# Shaping a minibinder against an Rrf2 family regulator

A tyrosine on a helix, with its broad aromatic ring and polar tip, is the most distinctive residue of the site we will look at. The target was an Rrf2 family transcriptional regulator from Bacillota, and the binder was a 64-residue miniprotein. Every structure and binding effect here was predicted by computer, and none was measured at the bench.

Target sequence: MKISAKGRYGLQAMLDLTLESTELVTLSSIAQRQNISPNYLEQIFSALRKAGLVKSVKGAQGGYTLAHTADRITAGQILRVLEGDLCQIGETVQAMYSDASTQLFLQQEVFEKLQVCVNELLDGLSLESLASEFSKQQQNLNLMYFI

Starting binder: PFYSRAQIEWLRENLLQGDFDAFMDEYEEVAREVEDKGEGRRRLRKFIKETFGPEKAAAAEAQQ

The predicted pose of the binder on its target:
């Protein structure tokens, strides 16, 4: 199972947007903080906007806001938009071709169950909870540094 | 291979880290979908040009 650059930087960008949440956040400011080109980030946000996870607001300046409150947007929703299925099902063609019940058995007993577990985990991670945990960790690191 | 080691190394050194990560993901996707080297190179050139700019595409291709 592999999460692409699009998935990783999409999650990072959505968390960035959540942390800056009091005002419209420019796409260029996120791109600069995340060390990616604005064009690449625009491709990511275009997909997220089409899926209804962000809104483009006022002007072609690339301003974006969350389409829902941060507690209602999850890492699972973001990754499904940007990655599709998180578990690989590339064995399906071979299973259809062969009578091998062991391939179908393993697909059902291992890979499908793994996909369910991954989806449940990721759907339990809201942007709000991630932003809160990040902020708590940043505060703890700052306190430790000054002690 | 669609790009030489020198071309990939130039991109690694001359793109932002996230942009290079995006290029490598596209490279792997094209490698899965395309067997023809010319077609694969053309798709990667188009990706670099549209995502990172035509100067990056030209400079990468100028390597070896």
């Amino acid at each position: 199972m592999k999460i692409s650059a699009k998935g990783r930087y999409g999650l990072q960008a959505m968390l960035d947007l959540t942390l800056e949440s009091t005002e419209l956040v420019t796409l260029s400011s996120i791109a600069q903080r995340q060390n990616i080109s604005p064009n690449y980030l625009e491709q990511i946000f275009s997909a997220l906007r089409k899926a209804g996870l962000v809104k483009s607001v006022k002007g072609a300046q690339g301003g974006y806001t969350l389409a829902h409150t941060a507690d209602r947007i999850t890492a699972g929703q973001i990754l499904r938009v940007l990655e599709g299925d998180l578990c690989q099902i590339g064995e399906t063609v071979q299973a259809m071709y062969s009578d091998a019940s062991t391939q179908l058995f393993l697909q059902q007993e291992v890979f499908e169950k793994l996909q369910v577990c991954v989806n449940e985990l990721l759907d339990g991670l809201s942007l709000e909870s991630l932003a809160s945990e990040f902020s708590k960790q940043q505060q703890n690191l700052n306190l430790m540094y000054f002690i | 291979p669609f790009y030489s080691r020198a071309q990939i190394e130039w991109l690694r050194e001359n793109l932002l880290q996230g942009d290079f990560d995006a290029f490598m993901d596209e490279y792997e996707e094209v490698a899965r979908e395309v067997e023809d080297k010319g077609e694969g190179r053309r798709r990667l050139r188009k990706f670099i040009k549209e995502t990172f700019g035509p100067e990056k595409a030209a400079a990468a291709e100028a390597q070896q």

That tyrosine is target Y40. At each step, a script mutated the best design so far, which we will call the incumbent. The starting binder had no reliable placement on the target, so its residues had no contacts we could assign.

## 1. D21H+A22S

We began on binder helix 2, exchanging an aspartate for histidine and an alanine for serine. Predicted affinity was lower. The binder still lacked a dependable position, leaving no contacts to explain why.

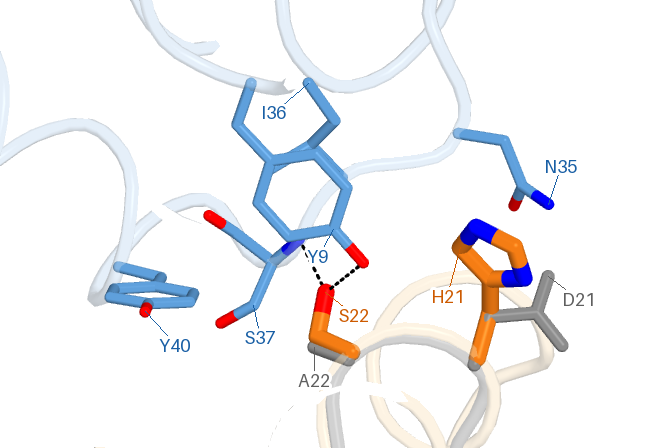
D21H+A22S near target Y9, I36 and Y40, with the old binder overlaid on the new pose, old side chains gray, new ones orange and target residues blue. Throughout, dashed lines are the polar contacts of just the one model drawn; the text counts only contacts that most of the models share.

## 2. Q17P

Proline replaced glutamine at the start of binder helix 2. The calculation disfavored it, and the docking remained too uncertain to suggest a cause.

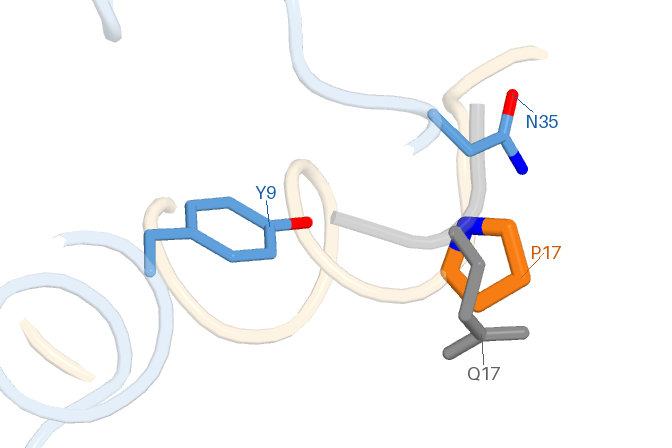
Q17P beside target Y9 and N35.

## 3. D19F+D21F

Two aspartates on binder helix 2 became phenylalanines. The modelled interaction got weaker. Trading charge for aromatic bulk produced no convincing way to dock.

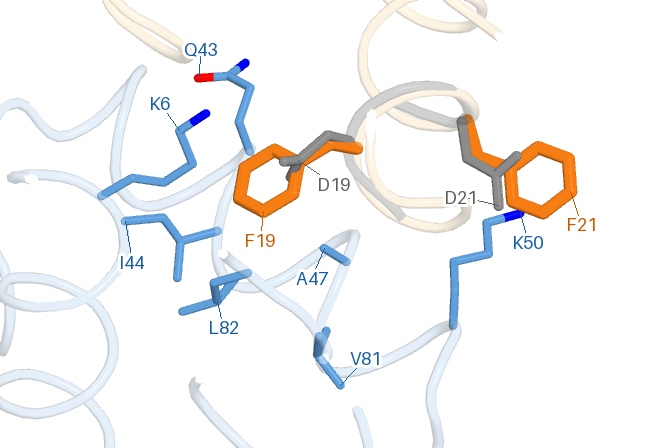
D19F+D21F near target Q43, I44 and L82, with the old binder overlaid on the new pose.

## 4. G18R

A glycine in the same helix became a long, positively charged arginine. Predicted affinity fell, with no trustworthy interface to account for it.

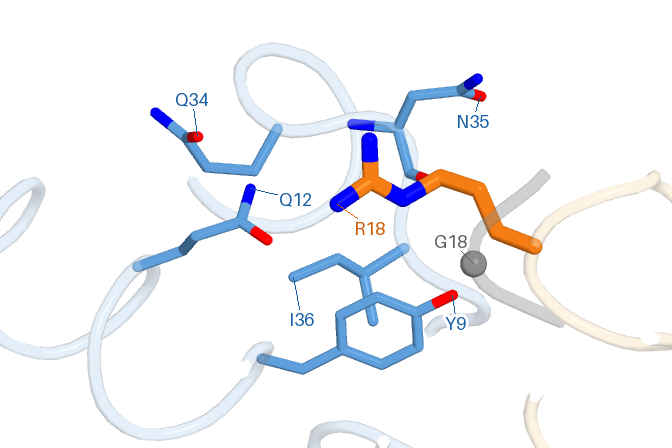
G18R with target Y9, Q12, Q34, N35 and I36.

## 5. L16Y+D25E

A binder loop leucine became tyrosine, and a helix 2 aspartate was lengthened to glutamate. Predicted affinity was essentially unchanged. The placement stayed unresolved, and the starting design remained the incumbent.

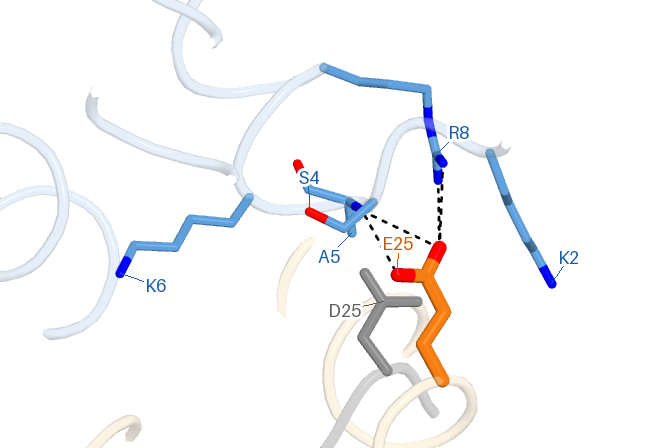
D25E near target K2, A5 and R8.

## 6. L16V+A22S

The same leucine became valine, paired with serine at binder position 22. This combination was disfavored by the calculation. With two mutations and no settled geometry, neither could be singled out.

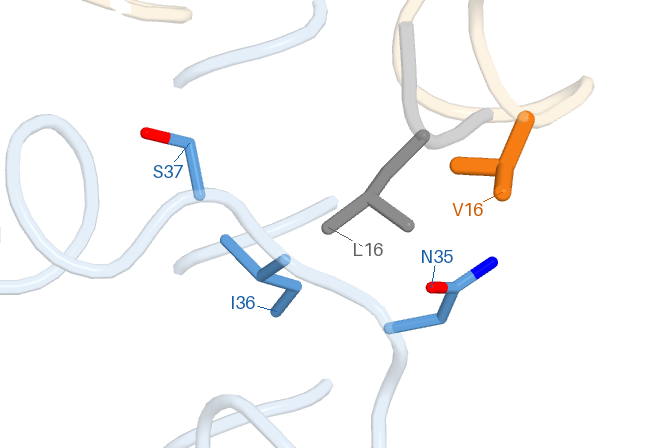
L16V beside target N35, I36 and S37.

## 7. D25H+E50S

Binder helices 2 and 3 each gave up an acidic residue. The modelled interaction weakened, and again there were no reliable contacts to interpret.

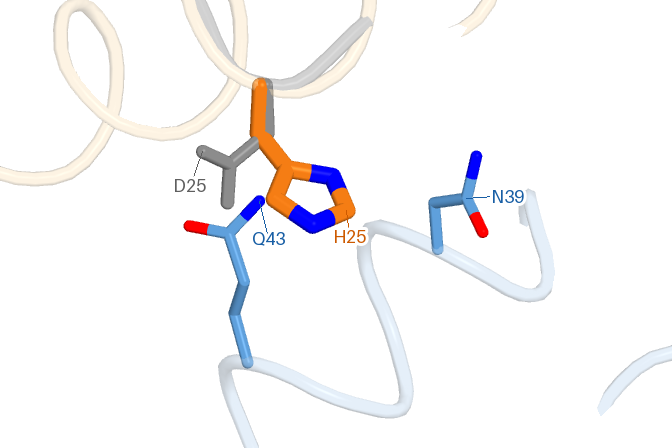
D25H near target N39 and Q43, with the old binder overlaid on the new pose.

## 8. Q17P+T51S

The proline returned, joined by serine in place of a threonine on binder helix 3. Predicted affinity was far higher, and both mutations were carried forward.

Now we had a defined interface. Binder S51 lay against target Y40, shared a backbone-to-backbone hydrogen bond with it, and hydrogen-bonded to target Q43. P17 made no lasting contact. This variant differed from that of step 2 only by T51S, so serine made the difference, at least with proline present. Removing threonine's methyl group probably let the backbones approach.

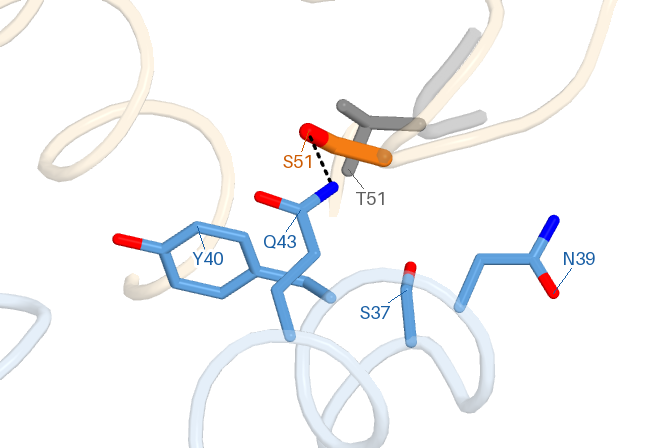
T51S with target S37, N39, Y40 and Q43.

## 9. M24L

Leucine replaced a binder helix 2 methionine that had no consistent contact with the target. The modelled interaction got much weaker. Leucine had none either, so contacts did not explain the loss; perhaps methionine supported the binder's own packing.

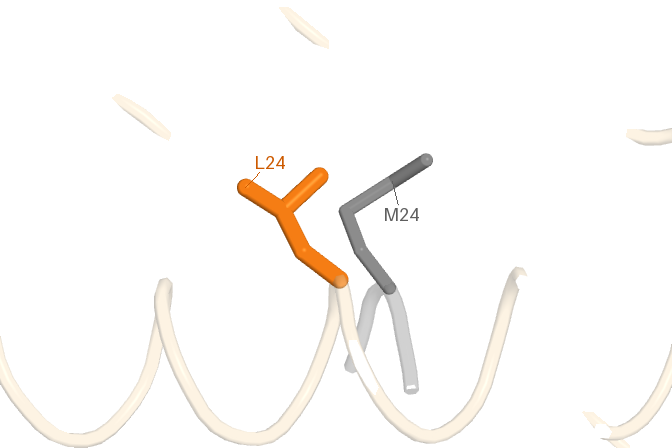
M24L, with no target residue near enough to draw.

## 10. E50K

This mutation reversed the charge of binder E50, which only grazed target N39 and Q43. Predicted affinity held about level, and the incumbent stayed. The lysine rested against Q43, while target S37 gained a hydrogen bond with the backbone of binder S51 and lost one with binder D19. Those changes may have cancelled.

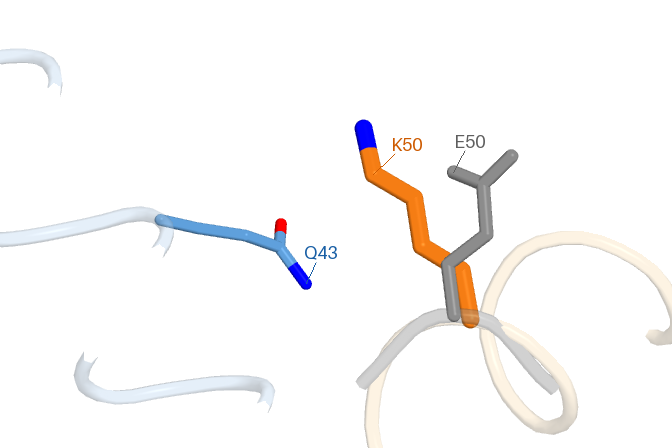
E50K beside target Q43.

## 11. A22I

Binder A22, nestled against target Y40, was enlarged to isoleucine. The calculation disfavored the change. Isoleucine also reached target Y9 and I36, and new contacts formed along the target's N35–S37 loop. However, binder D19 lost its hydrogen bonds to Y9, and binder F52 left Y40. The added bulk apparently displaced more useful interactions than it created.

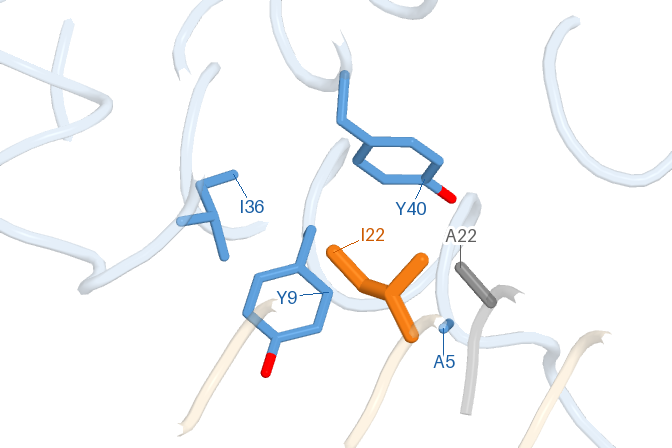
A22I among target A5, Y9, I36 and Y40.

## 12. S51V

Valine replaced binder S51, the partner of target Y40 and Q43. Predicted affinity dropped sharply, and the binder lost its defined position. Valine lacks a hydroxyl and, like the original threonine, branches next to the backbone, suggesting that this spot had little room for a branch.

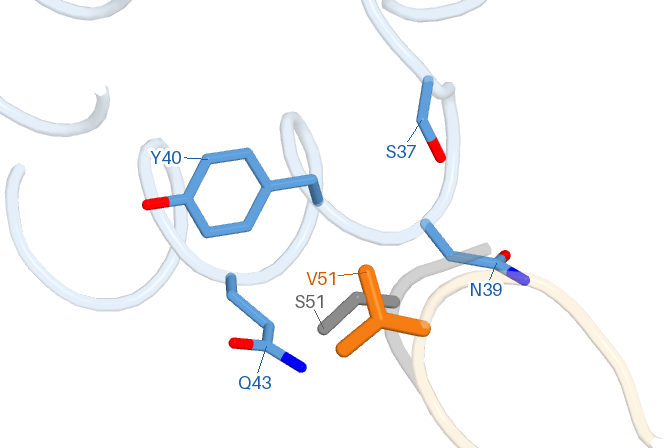
S51V with target S37, N39, Y40 and Q43.

## 13. D19E

Binder D19, which hydrogen-bonded to target Y9 and S37, was extended to glutamate. The modelled interaction became far weaker, and no reliable docking survived. Because the charge was preserved, the extra length was the likely problem.

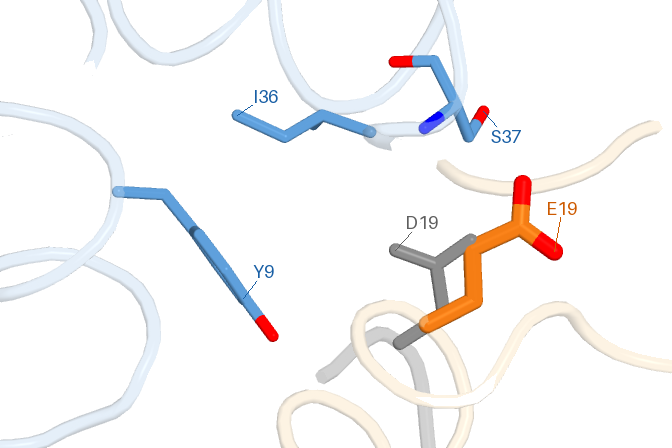
D19E near target Y9, I36 and S37.

## 14. P54A

Alanine replaced a proline in binder helix 4 that made no persistent target contact. Predicted affinity rose, and P54A joined the incumbent. Alanine did not engage the target either, so the benefit was presumably indirect, perhaps through a more relaxed backbone near binder S51 and F52.

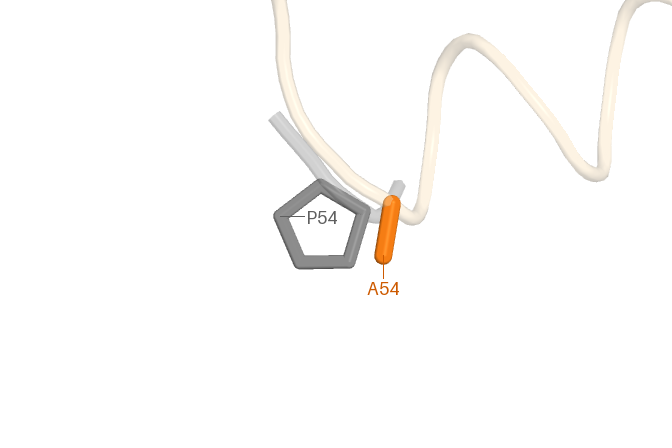
P54A, with no target residue close enough to show.

## 15. D19K

Binder D19, still hydrogen-bonded to target Y9, became lysine. The calculation strongly disfavored it, and the placement became uncertain. A long, positive side chain probably could not reproduce the bonds of a short hydrogen-bond acceptor.

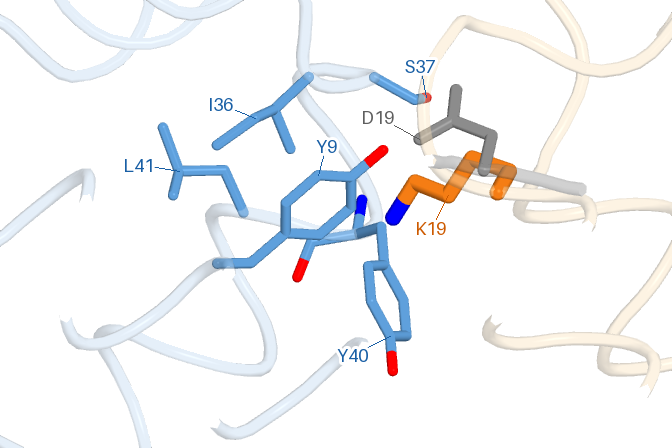
D19K overlaid on the earlier pose, near target Y9, S37 and Y40.

## 16. D19N

The same partner of target Y9 became asparagine, similar in size but neutral. Predicted affinity was much lower, again without a dependable pose. Taken with glutamate and lysine, this suggested that the position needed both aspartate's short reach and its carboxylate.

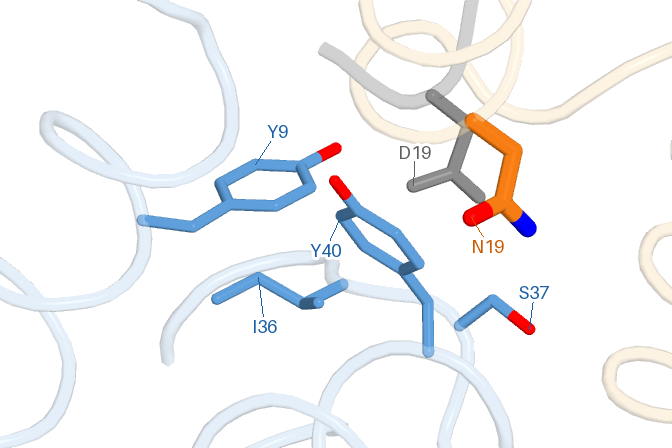
D19N overlaid on the earlier pose, near target Y9, I36 and S37.

## 17. A22I

Isoleucine again replaced the binder alanine touching target Y40, now with P54A present. The modelled interaction weakened greatly. Isoleucine met target A5, Y9, I36 and Y40, but the binder shifted, D19 lost its hydrogen bonds to Y9, and F52 parted from target S37. As in step 11, extra packing seemed to come at the aspartate's expense.

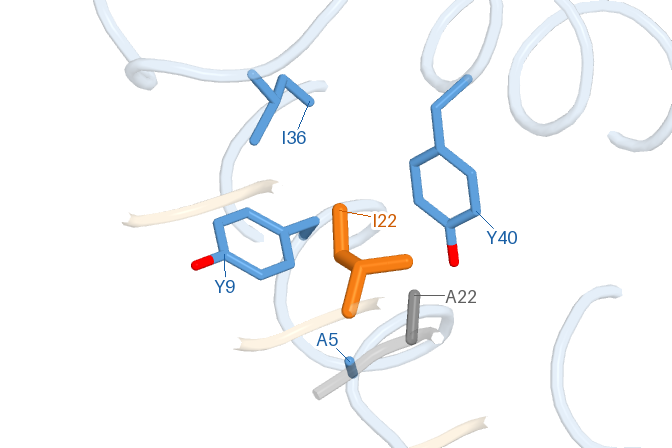
A22I with target A5, Y9, I36 and Y40.

## 18. L16P

Binder L16, a loop residue lying against target N35 and I36, became proline. The calculation favored this mutation, and it was kept. Proline retained only the contact with N35, while binder D19 gained packing against target Y9. A stiffer loop may have helped position the aspartate.

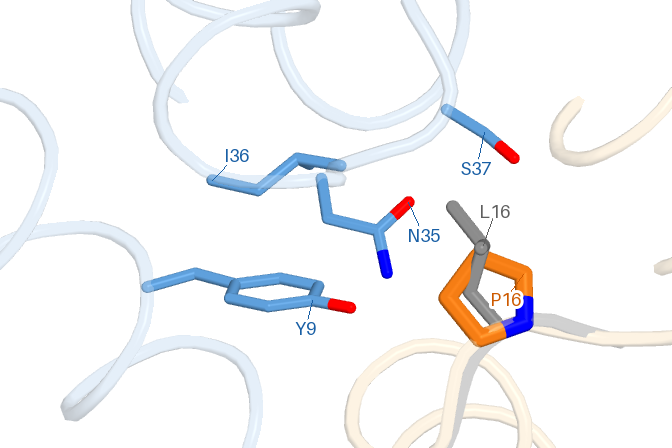
L16P near target Y9, N35, I36 and S37.

## 19. G18F+F52S

Binder G18, which brushed target A5, R8 and Y9, became phenylalanine, while binder F52, resting against target Y40, became serine. Predicted affinity fell steeply, and the binder could no longer be placed reliably. Crowding at 18, lost aromatic packing at 52, or both could have been responsible.

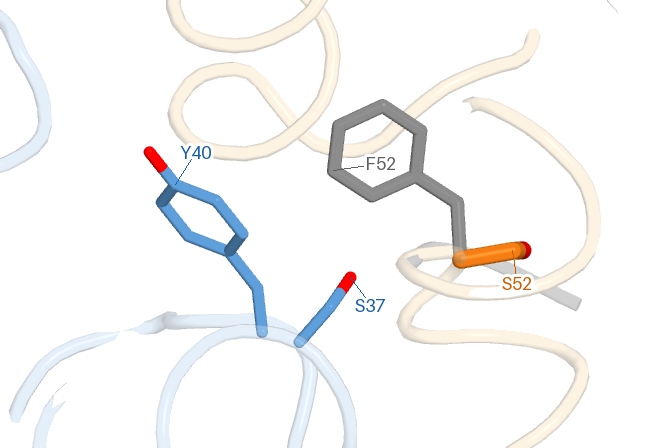
F52S overlaid on the earlier pose, beside target S37 and Y40.

## What this target wants from a binder

The best design came from step 18 and carried L16P+Q17P+T51S+P54A. Its predicted affinity was far higher than that of the starting binder, and its interface was modelled with confidence.

Final binder: PFYSRAQIEWLRENLPPGDFDAFMDEYEEVAREVEDKGEGRRRLRKFIKESFGAEKAAAAEAQQ

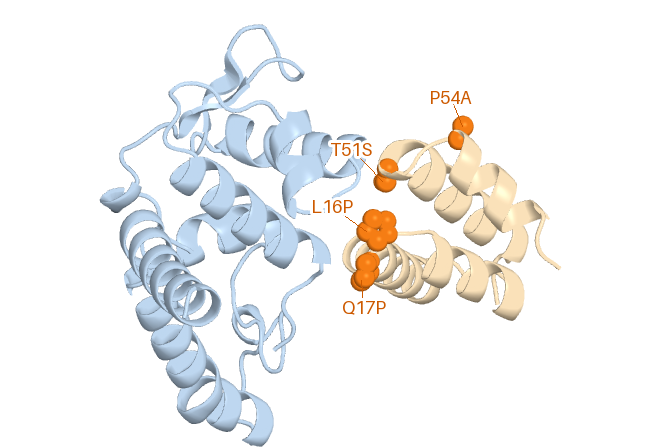
The final complex, with the target pale blue, the binder pale orange and side chains that differ from the start as orange spheres.

That brings us back to target Y40. The predictions favored a binder that surrounded it with small and aromatic side chains: alanine at 22, phenylalanines at 47 and 52, and an unbranched serine at 51, which bonded to the Y40 backbone and to target Q43. They also favored aspartate at binder position 19, hydrogen-bonded to target Y9 and S37, over every replacement tried.

Acidic binder residues completed the modelled interface, with salt bridges from D21 to target R8 and from D25 and E28 to target K2, although none was tested alone. In supporting roles, the calculation preferred binder proline at 16, against target N35, and methionine at 24 and alanine at 54, neither in steady contact with the target.

The predictions argued against branching at 51, isoleucine's bulk at 22, and changing the length or charge of D19. Here they favored preserving well-placed hydrogen bonds over simply touching more of the target.